# Shaping a minibinder against a DUF4154 domain

A phenylalanine on one of the target's strands lay at the heart of an otherwise largely helical site, touched by two helices of the starting binder. The target was a DUF4154 domain-containing protein from Sphingomonadaceae, and the binder was a 73-residue miniprotein. All structures here were predicted, and every statement about binding was computed from them, not measured.

Target sequence: MNLLHWFLKMGMATAVLAVLLAQPLHAQSSRSNGLKAAIIYNVLRFVSFPEGSNSGSLNLCVARRMSATREVAALNRKLVGKRPIEVRYIDPGVSDLSGCHVAYVGSSTPAQIGRIRQRGLLLIGDDHDFIRAGGAIGLVKFGNQIRFEVNAGSARQSGIAISSKLLRLASRVKQ

Starting binder: DDDVADFIVDIIEFILENGDDLSDRSKRKLRRLKPYIKAHGNGDDEDFDDDEDSSPDKSSMFNMVQELAMDPD

This is the structural model for those sequences.
């Protein structure tokens, strides 16, 4: 009886220590995802949507089950100028983005993303080839930093203007 | 000019607002970095005059903000 309780207490102490040792990695991943959300939110302040897509709520479509889904979805109701962000969830890899002004697809880039031709749609993704594949904003992890890359040509084809000052902060710009 | 510095400052403010698990040291460094970016970042985009990489530019300040957000302390 007493020996069993002693073993049980030792097992609990071991489990607590393991959780404590894992905290830095979990907190680091959460902070990285929070940084992605911060970058996305502030990037939106430097883009202009075309007429017909530039008033009312700003519809931010967020892919489910990405590492940063929760953090990006927490942008809901924040203001970009006078426009409140309205978060809508989409399934990973979906290519029908009707009703979205911004789509964060995470690491689940739709097949044939370069063929998506929707006026007023800003595509944001996490794949390192995202802008080469035809997406507009790529968020690429580099050590503890998030670098963003811009496909300015893709944005222009969707009628979205990106401030030249934001382009200066991008780690890569594809014209 | 001010738009790029404002972008970096707004990132700091977002991190401070949403980073309850940051250490007090990292939060203080981020708060002190805001006026520094406003004071020193506005001219550097146009001109590395430019023999040198010694002047902080806005990319370097953005990288510094990200490093503090990861809470290295």
């Amino acid at each position: 009886m007493n020996l069993l309780h002693w073993f049980l207490k030792m097992g609990m102490a071991t489990a607590v220590l393991a959780v404590l040792l894992a905290q830095p990695l979990h907190a680091q991943s959460s902070r990285s995802n929070g940084l992605k959300a911060a970058i996305i939110y502030n990037v939106l302040r430097f883009v202009s949507f075309p007429e017909g897509s530039n008033s009312g709520s700003l519809n931010l479509c967020v892919a489910r089950r990405m590492s940063a889904t929760r953090e990006v979805a927490a942008l809901n109701r924040k203001l970009v100028g006078k426009r409140p962000i309205e978060v809508r969830y989409i399934d990973p890899g979906v290519s029908d983005l009707s009703g979205c002004h911004v789509a964060y697809v995470g690491s689940s880039t739709p097949a044939q993303i370069g063929r998506i031709r929707q006026r007023g749609l800003l595509l944001i993704g996490d794949d390192h080839d995202f802008i080469r594949a035809g997406g507009a904003i790529g968020l690429v992890k580099f050590g503890n930093q998030i670098r963003f890359e811009v496909n300015a040509g893709s944005a222009r084809q969707s009628g979205i203007a990106i401030s030249s000052k934001l382009l200066r902060l991008a780690s890569r710009v594809k014209q | 000019d001010d738009d790029v510095a404002d972008f970096i400052v707004d990132i700091i403010e977002f991190i401070l607002e949403n980073g309850d698990d940051l250490s007090d040291r990292s939060k203080r460094k981020l708060r002190r970095l805001k006026p520094y970016i406003k004071a020193h970042g506005n001219g550097d985009d146009e001109d590395f005059d430019d023999d040198e990489d010694s002047s902080p530019d806005k990319s370097s300040m953005f990288n510094m903000v990200q490093e503090l957000a990861m809470d290295p302390d």

That phenylalanine was target F148, and it met F7 from the binder's first helix and F62 from its third. Each trial was made on the running best and compared with it. Replacements always refer to binder residues.

## The first helix and the N-terminus

Trial 1 made the replacement I11M in the first helix, where isoleucine had packed against target A38, I39 and N42. Predicted affinity increased, and this design became the running best. Methionine kept the same partners, while binder F62 gained contact with target L169 and binder D21 lost a hydrogen bond to target R31. A flexible, unbranched side chain may have settled more easily here, though the contacts alone did not explain the gain.

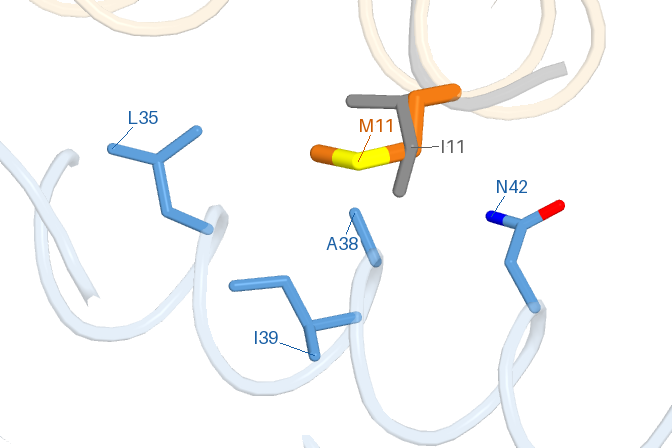
The I11M replacement beside target L35, A38, I39 and N42, with the old side chain in gray, the new one in orange and target residues in blue. Only one of the repeated predictions is pictured each time, with dashes for its possible hydrogen bonds; only those that persist from model to model count as bonds in the text.

Trial 2 tested D1W at the binder's N-terminus, where aspartate had rested against target K165. Predicted affinity was lower, so the replacement was dropped. Tryptophan found no lasting partner. It probably gave up a favorable charge near the lysine without burying its ring in return.

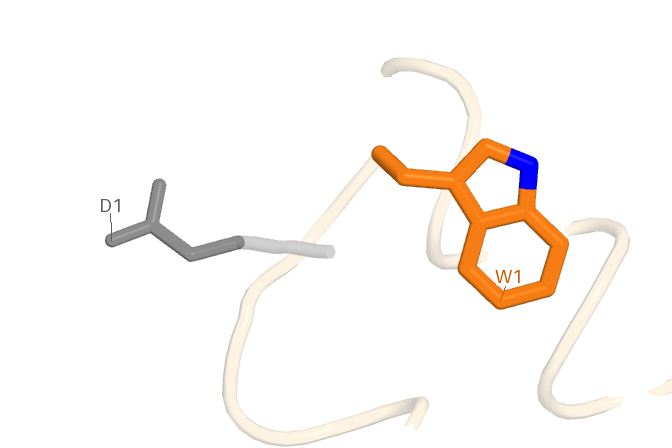
D1W, with the old binder laid onto the new pose and no target residue close enough to draw.

In trial 3, D3T changed another loop aspartate that lay against target K165. Predicted affinity stayed about the same, and the running best stood. Threonine only grazed target F46 and K165, and binder D21 regained its hydrogen bond to R31. The charge at position 3 appeared dispensable.

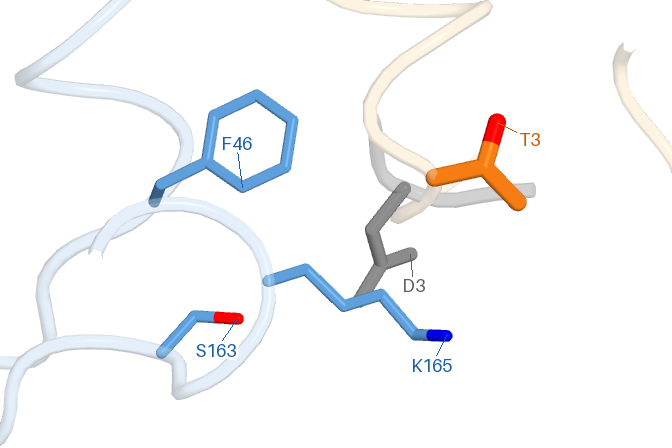
D3T near target F46, S163 and K165.

Trial 4 combined F7L+E17Q in the first helix. F7 had nestled among target N42, V43, F46, F148, L166 and L169, whereas E17 had only brushed target K78. Predicted affinity fell sharply, and the pair was rejected. Leucine kept N42, F46 and L169 but no longer reached V43, F148 or L166, and Q17 still just brushed K78. Binder M11 also lost target I39, although D3 gained a salt bridge to K165 and I15 a contact with L35. An underfilled hydrophobic pocket was the likeliest cause, but the two replacements were not separated.

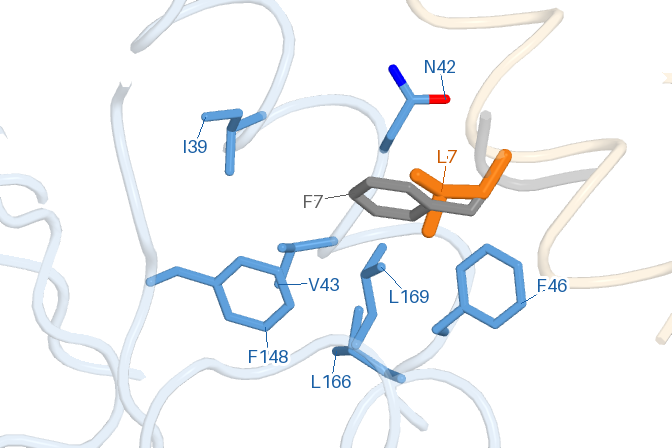
F7L among target I39, N42, V43, F46, F148, L166 and L169.

Trial 5 paired V4I+E17Q. V4, early in the first helix, had packed on target K165 and L169, and E17 had been at the fringe of target K78. Predicted affinity was essentially unchanged, and neither replacement was kept. Isoleucine touched the same residues as valine, and Q17 made no stable contact. Because E17Q was tolerated here, suspicion for the previous loss fell more heavily on F7L.

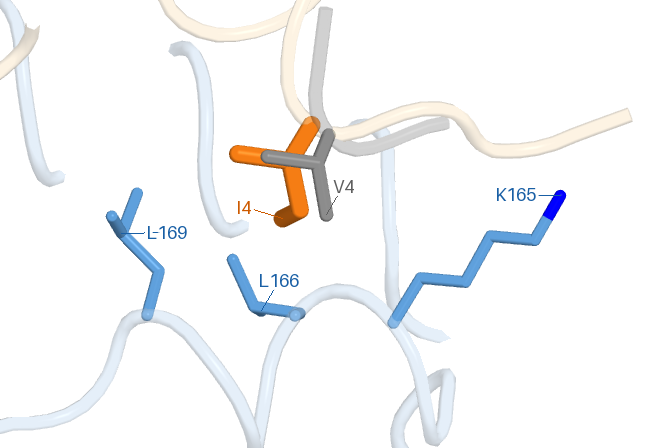
V4I beside target K165, L166 and L169.

## The acidic loop and the third helix

Trial 6 introduced E46Y+M70H. Binder E46, in the acidic loop, had no regular partner, while M70 in the third helix had packed against target Q28, R31, L35 and N144. The pair was expected to hurt binding and was set aside. Tyrosine barely reached target R168. Histidine kept R31, L35 and N144 and hydrogen-bonded to the N144 backbone, but lost Q28. A rigid polar ring may have fitted less well than methionine, though either replacement could have been responsible.

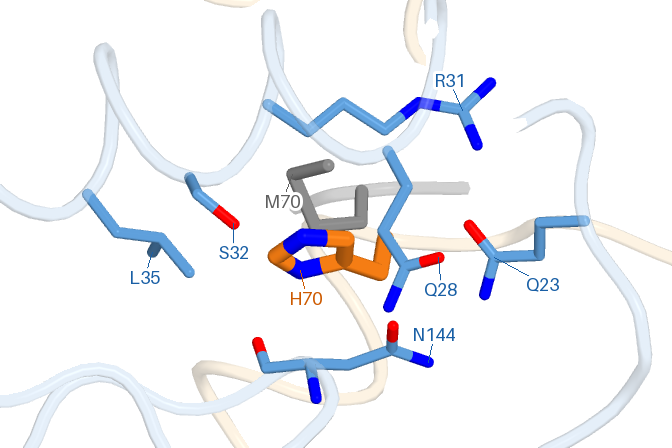
M70H with target Q23, Q28, R31, S32, L35 and N144, the old binder laid onto the new pose.

Trial 7 changed the same unengaged binder glutamate on its own, with E46I. Predicted affinity hardly moved, and the running best was retained. Isoleucine also stayed clear of the target. Losing this charge thus seemed harmless, which pointed toward M70H in trial 6 without clearing the tyrosine.

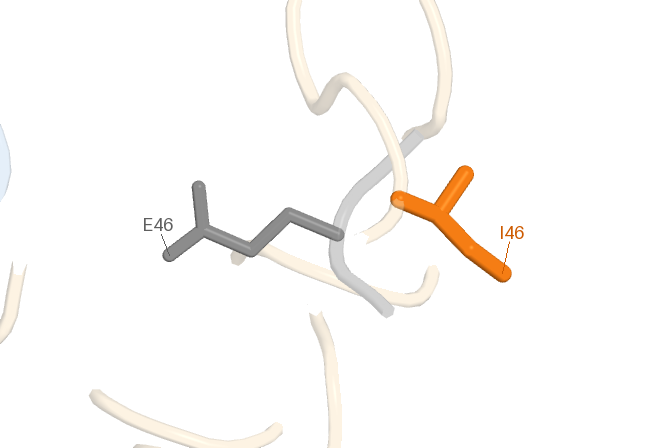
E46I, with the old binder laid onto the new pose and no target residue within drawing range.

## Along the first helix and its flanking loops

Trial 8 brought together D2P+F14Y. D2, in the N-terminal loop, had no steady contact, and F14 in the first helix had lain against target A37, A38, Y41, L75 and K78. Predicted affinity was higher, and both replacements were carried forward. Proline packed on target F46, while tyrosine kept the phenylalanine's partners. Proline may have stiffened the terminus while covering an aromatic surface, and a hydroxyl may have suited the polar rim near K78. Neither could be credited alone.

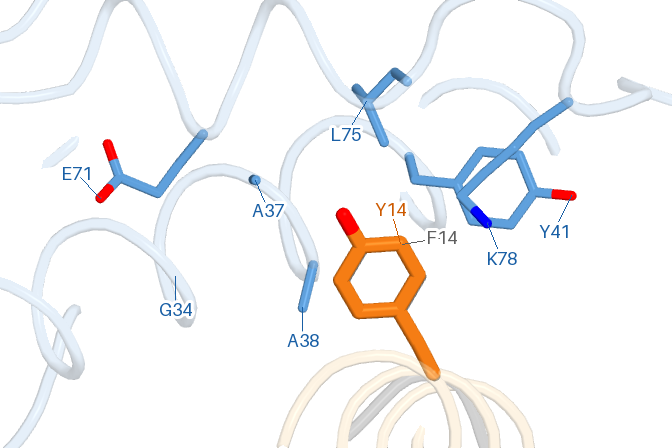
F14Y with target G34, A37, A38, Y41, E71, L75 and K78.

Trial 9 applied D3S+V4S where the first helix began. D3 had by then only skimmed target F46 and K165, and V4 had packed on K165 and L169. This pair was expected to help, and it entered the running best. S3 remained marginal, but S4 hydrogen-bonded to the K165 backbone while still touching L169.

Other contacts shifted too. Binder D45 met target K165, E67 hydrogen-bonded to target N144, and the M70 backbone bonded to target R31, while binder D1 lost K165 and F62 lost L169. Since threonine at position 3 and isoleucine at position 4 had changed little, the new S4 hydrogen bond was a plausible contributor, though it was never isolated.

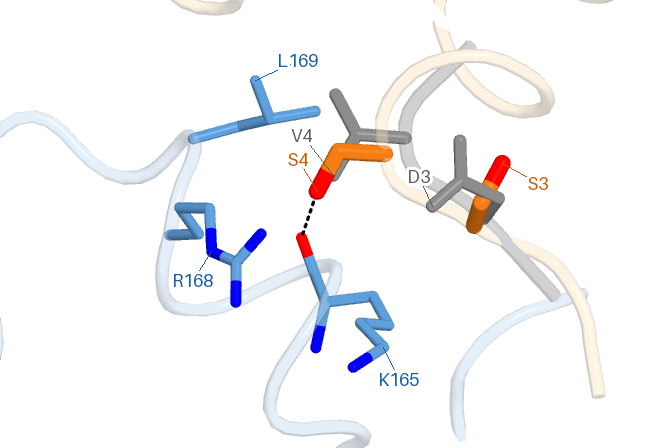
D3S+V4S near target K165, R168 and L169.

Trial 10 made G19I in the loop after the first helix, where glycine had no consistent contact with the target. Predicted affinity rose, making this the new running best. Isoleucine packed on target R31 and G34. Binder N18 also gained a hydrogen bond to target K78, D21 a contact with A27, and S59 a hydrogen bond to the R168 backbone. The side chain probably filled open space over the target glycine and the arginine's aliphatic stem, and may have steadied the loop.

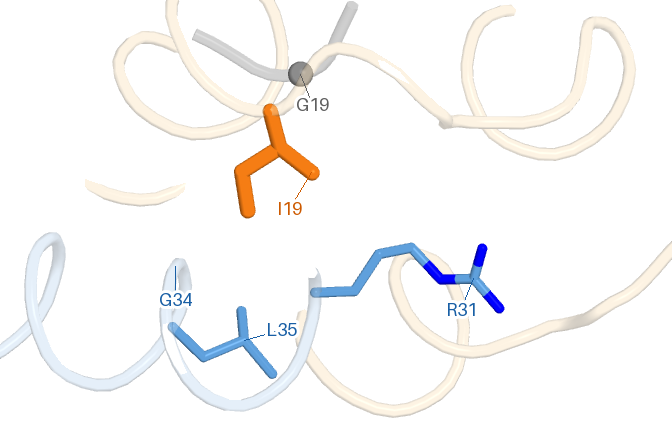
G19I beside target R31, G34 and L35.

## Around target R31 and the edges of the site

In trial 11, A69Q lengthened a third-helix residue whose backbone had hydrogen-bonded to target R31. Predicted affinity decreased, so alanine stayed. Glutamine preserved that bond and added packing on R31 and L35. However, binder I19 lost R31, D21 lost target A27, and S59 lost its bond to target R168. The longer side chain seemed to crowd an occupied corner, disturbing more than it added.

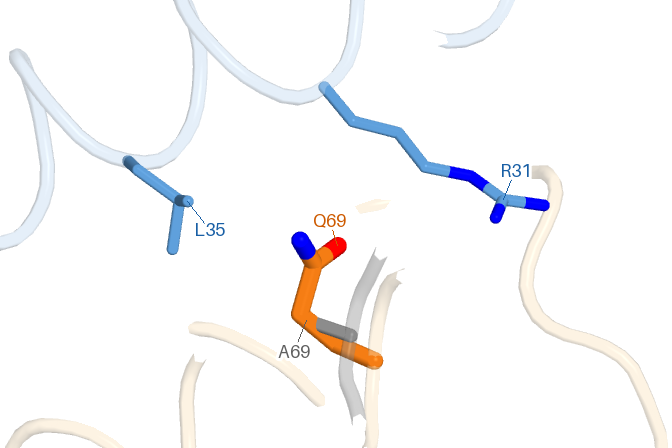
A69Q next to target R31 and L35.

Trial 12 tested D45E in the binder's acidic loop, where aspartate now made only glancing contact with target R168. There was no real change in predicted affinity, and the replacement was not adopted. Glutamate grazed K165 and R168, so the same charge with a longer reach apparently secured nothing firm.

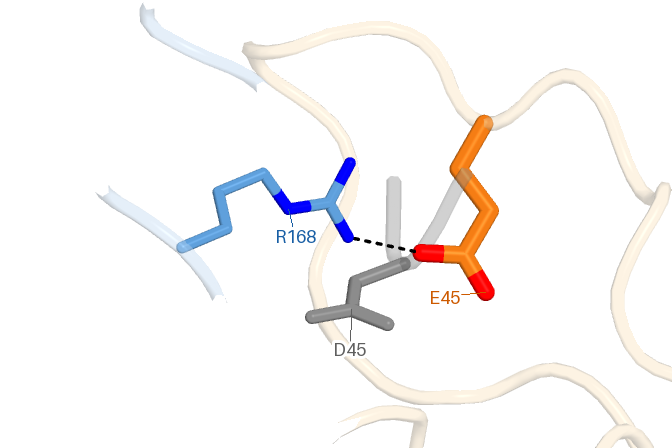
D45E near target R168, with the old binder laid onto the new pose.

Trial 13 joined D10N+I19F. D10 in the first helix had formed a salt bridge with target R45, and I19 had packed on target R31 and G34. Predicted affinity held level, leaving the running best in place. Asparagine traded the salt bridge for a hydrogen bond to target N42, and phenylalanine added L35 to the isoleucine's partners. Binder D21 lost packing on A27 and R31, and S59 lost its bond to R168. Both replacements may have been tolerated, or their effects may have cancelled.

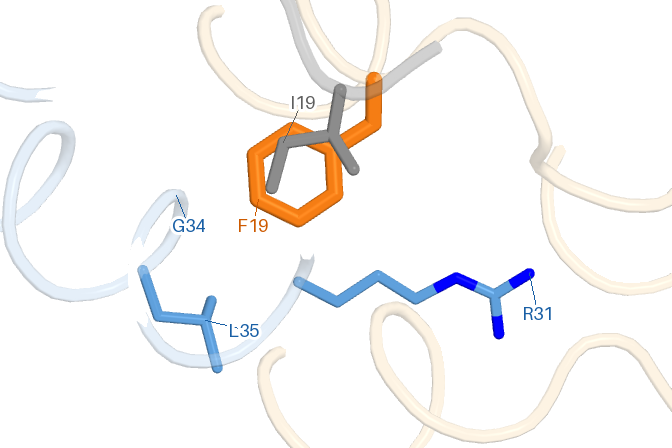
I19F beside target R31, G34 and L35.

Trial 14 made V65I at a third-helix position that had not engaged the target. It was expected neither to help nor to hurt, and valine was kept. Isoleucine made no lasting contact either. Binder I19 gained target L35 and D47 formed a salt bridge with target R168, but these additions brought no evident benefit.

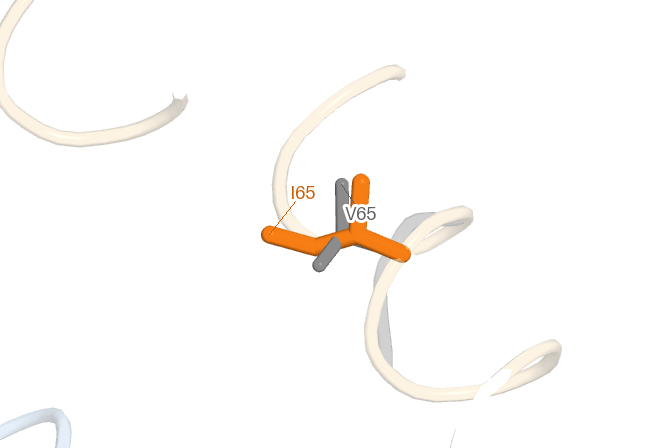
V65I, with no target residue near enough to draw.

Trial 15 tested D21E in the loop after the first helix. Aspartate had touched target A27 and held R31 through packing, a salt bridge and a backbone hydrogen bond. Predicted affinity was about the same, and aspartate remained. Glutamate kept the packing and backbone bond with R31 and hydrogen-bonded to target S30, but lost A27 and the salt bridge. One polar interaction seemed to stand in for another.

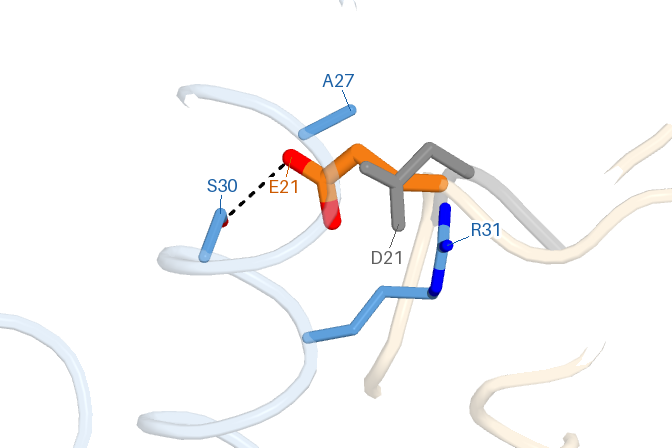
D21E with target A27, S30 and R31.

## The whole interface

The overall best was the design from trial 10, carrying D2P+D3S+V4S+I11M+F14Y+G19I. Its predicted affinity was far higher than that of the starting binder, and its interface was modelled with confidence.

Final binder: DPSSADFIVDMIEYILENIDDLSDRSKRKLRRLKPYIKAHGNGDDEDFDDDEDSSPDKSSMFNMVQELAMDPD

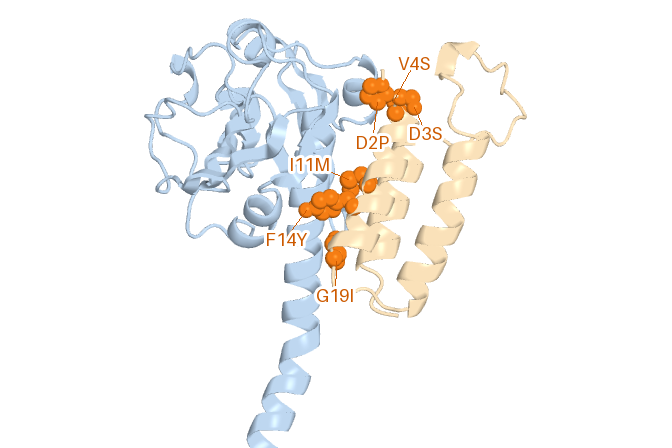
The final complex, with the target in pale blue, the binder in pale orange and the side chains that differ from the start as orange spheres.

The predictions favored a hydrophobic stripe along the binder's first helix: a large aromatic at position 7 in the pocket around target F148, methionine at 11 over A38 and I39, and an aromatic at 14 against Y41 and L75. They also favored a hydrophobic side chain at 19 over target R31 and G34. At the N-terminus, proline at 2 against target F46 and serine at 4 bonding to the K165 backbone belonged to beneficial pairs.

In the third helix, binder F62 covered target I39 and F148, and Q66 bonded to the I146 backbone, though neither was varied. Near target R31, the models preferred a small residue at 69 and probably methionine at 70. The salt bridges from binder D10 and D21 appeared exchangeable for hydrogen bonds, and changes at binder positions 45, 46 and 65 offered no gain. The predictions argued against shrinking F7, lengthening A69 into the crowded corner by target R31, and placing tryptophan at the N-terminus with nothing to pack against.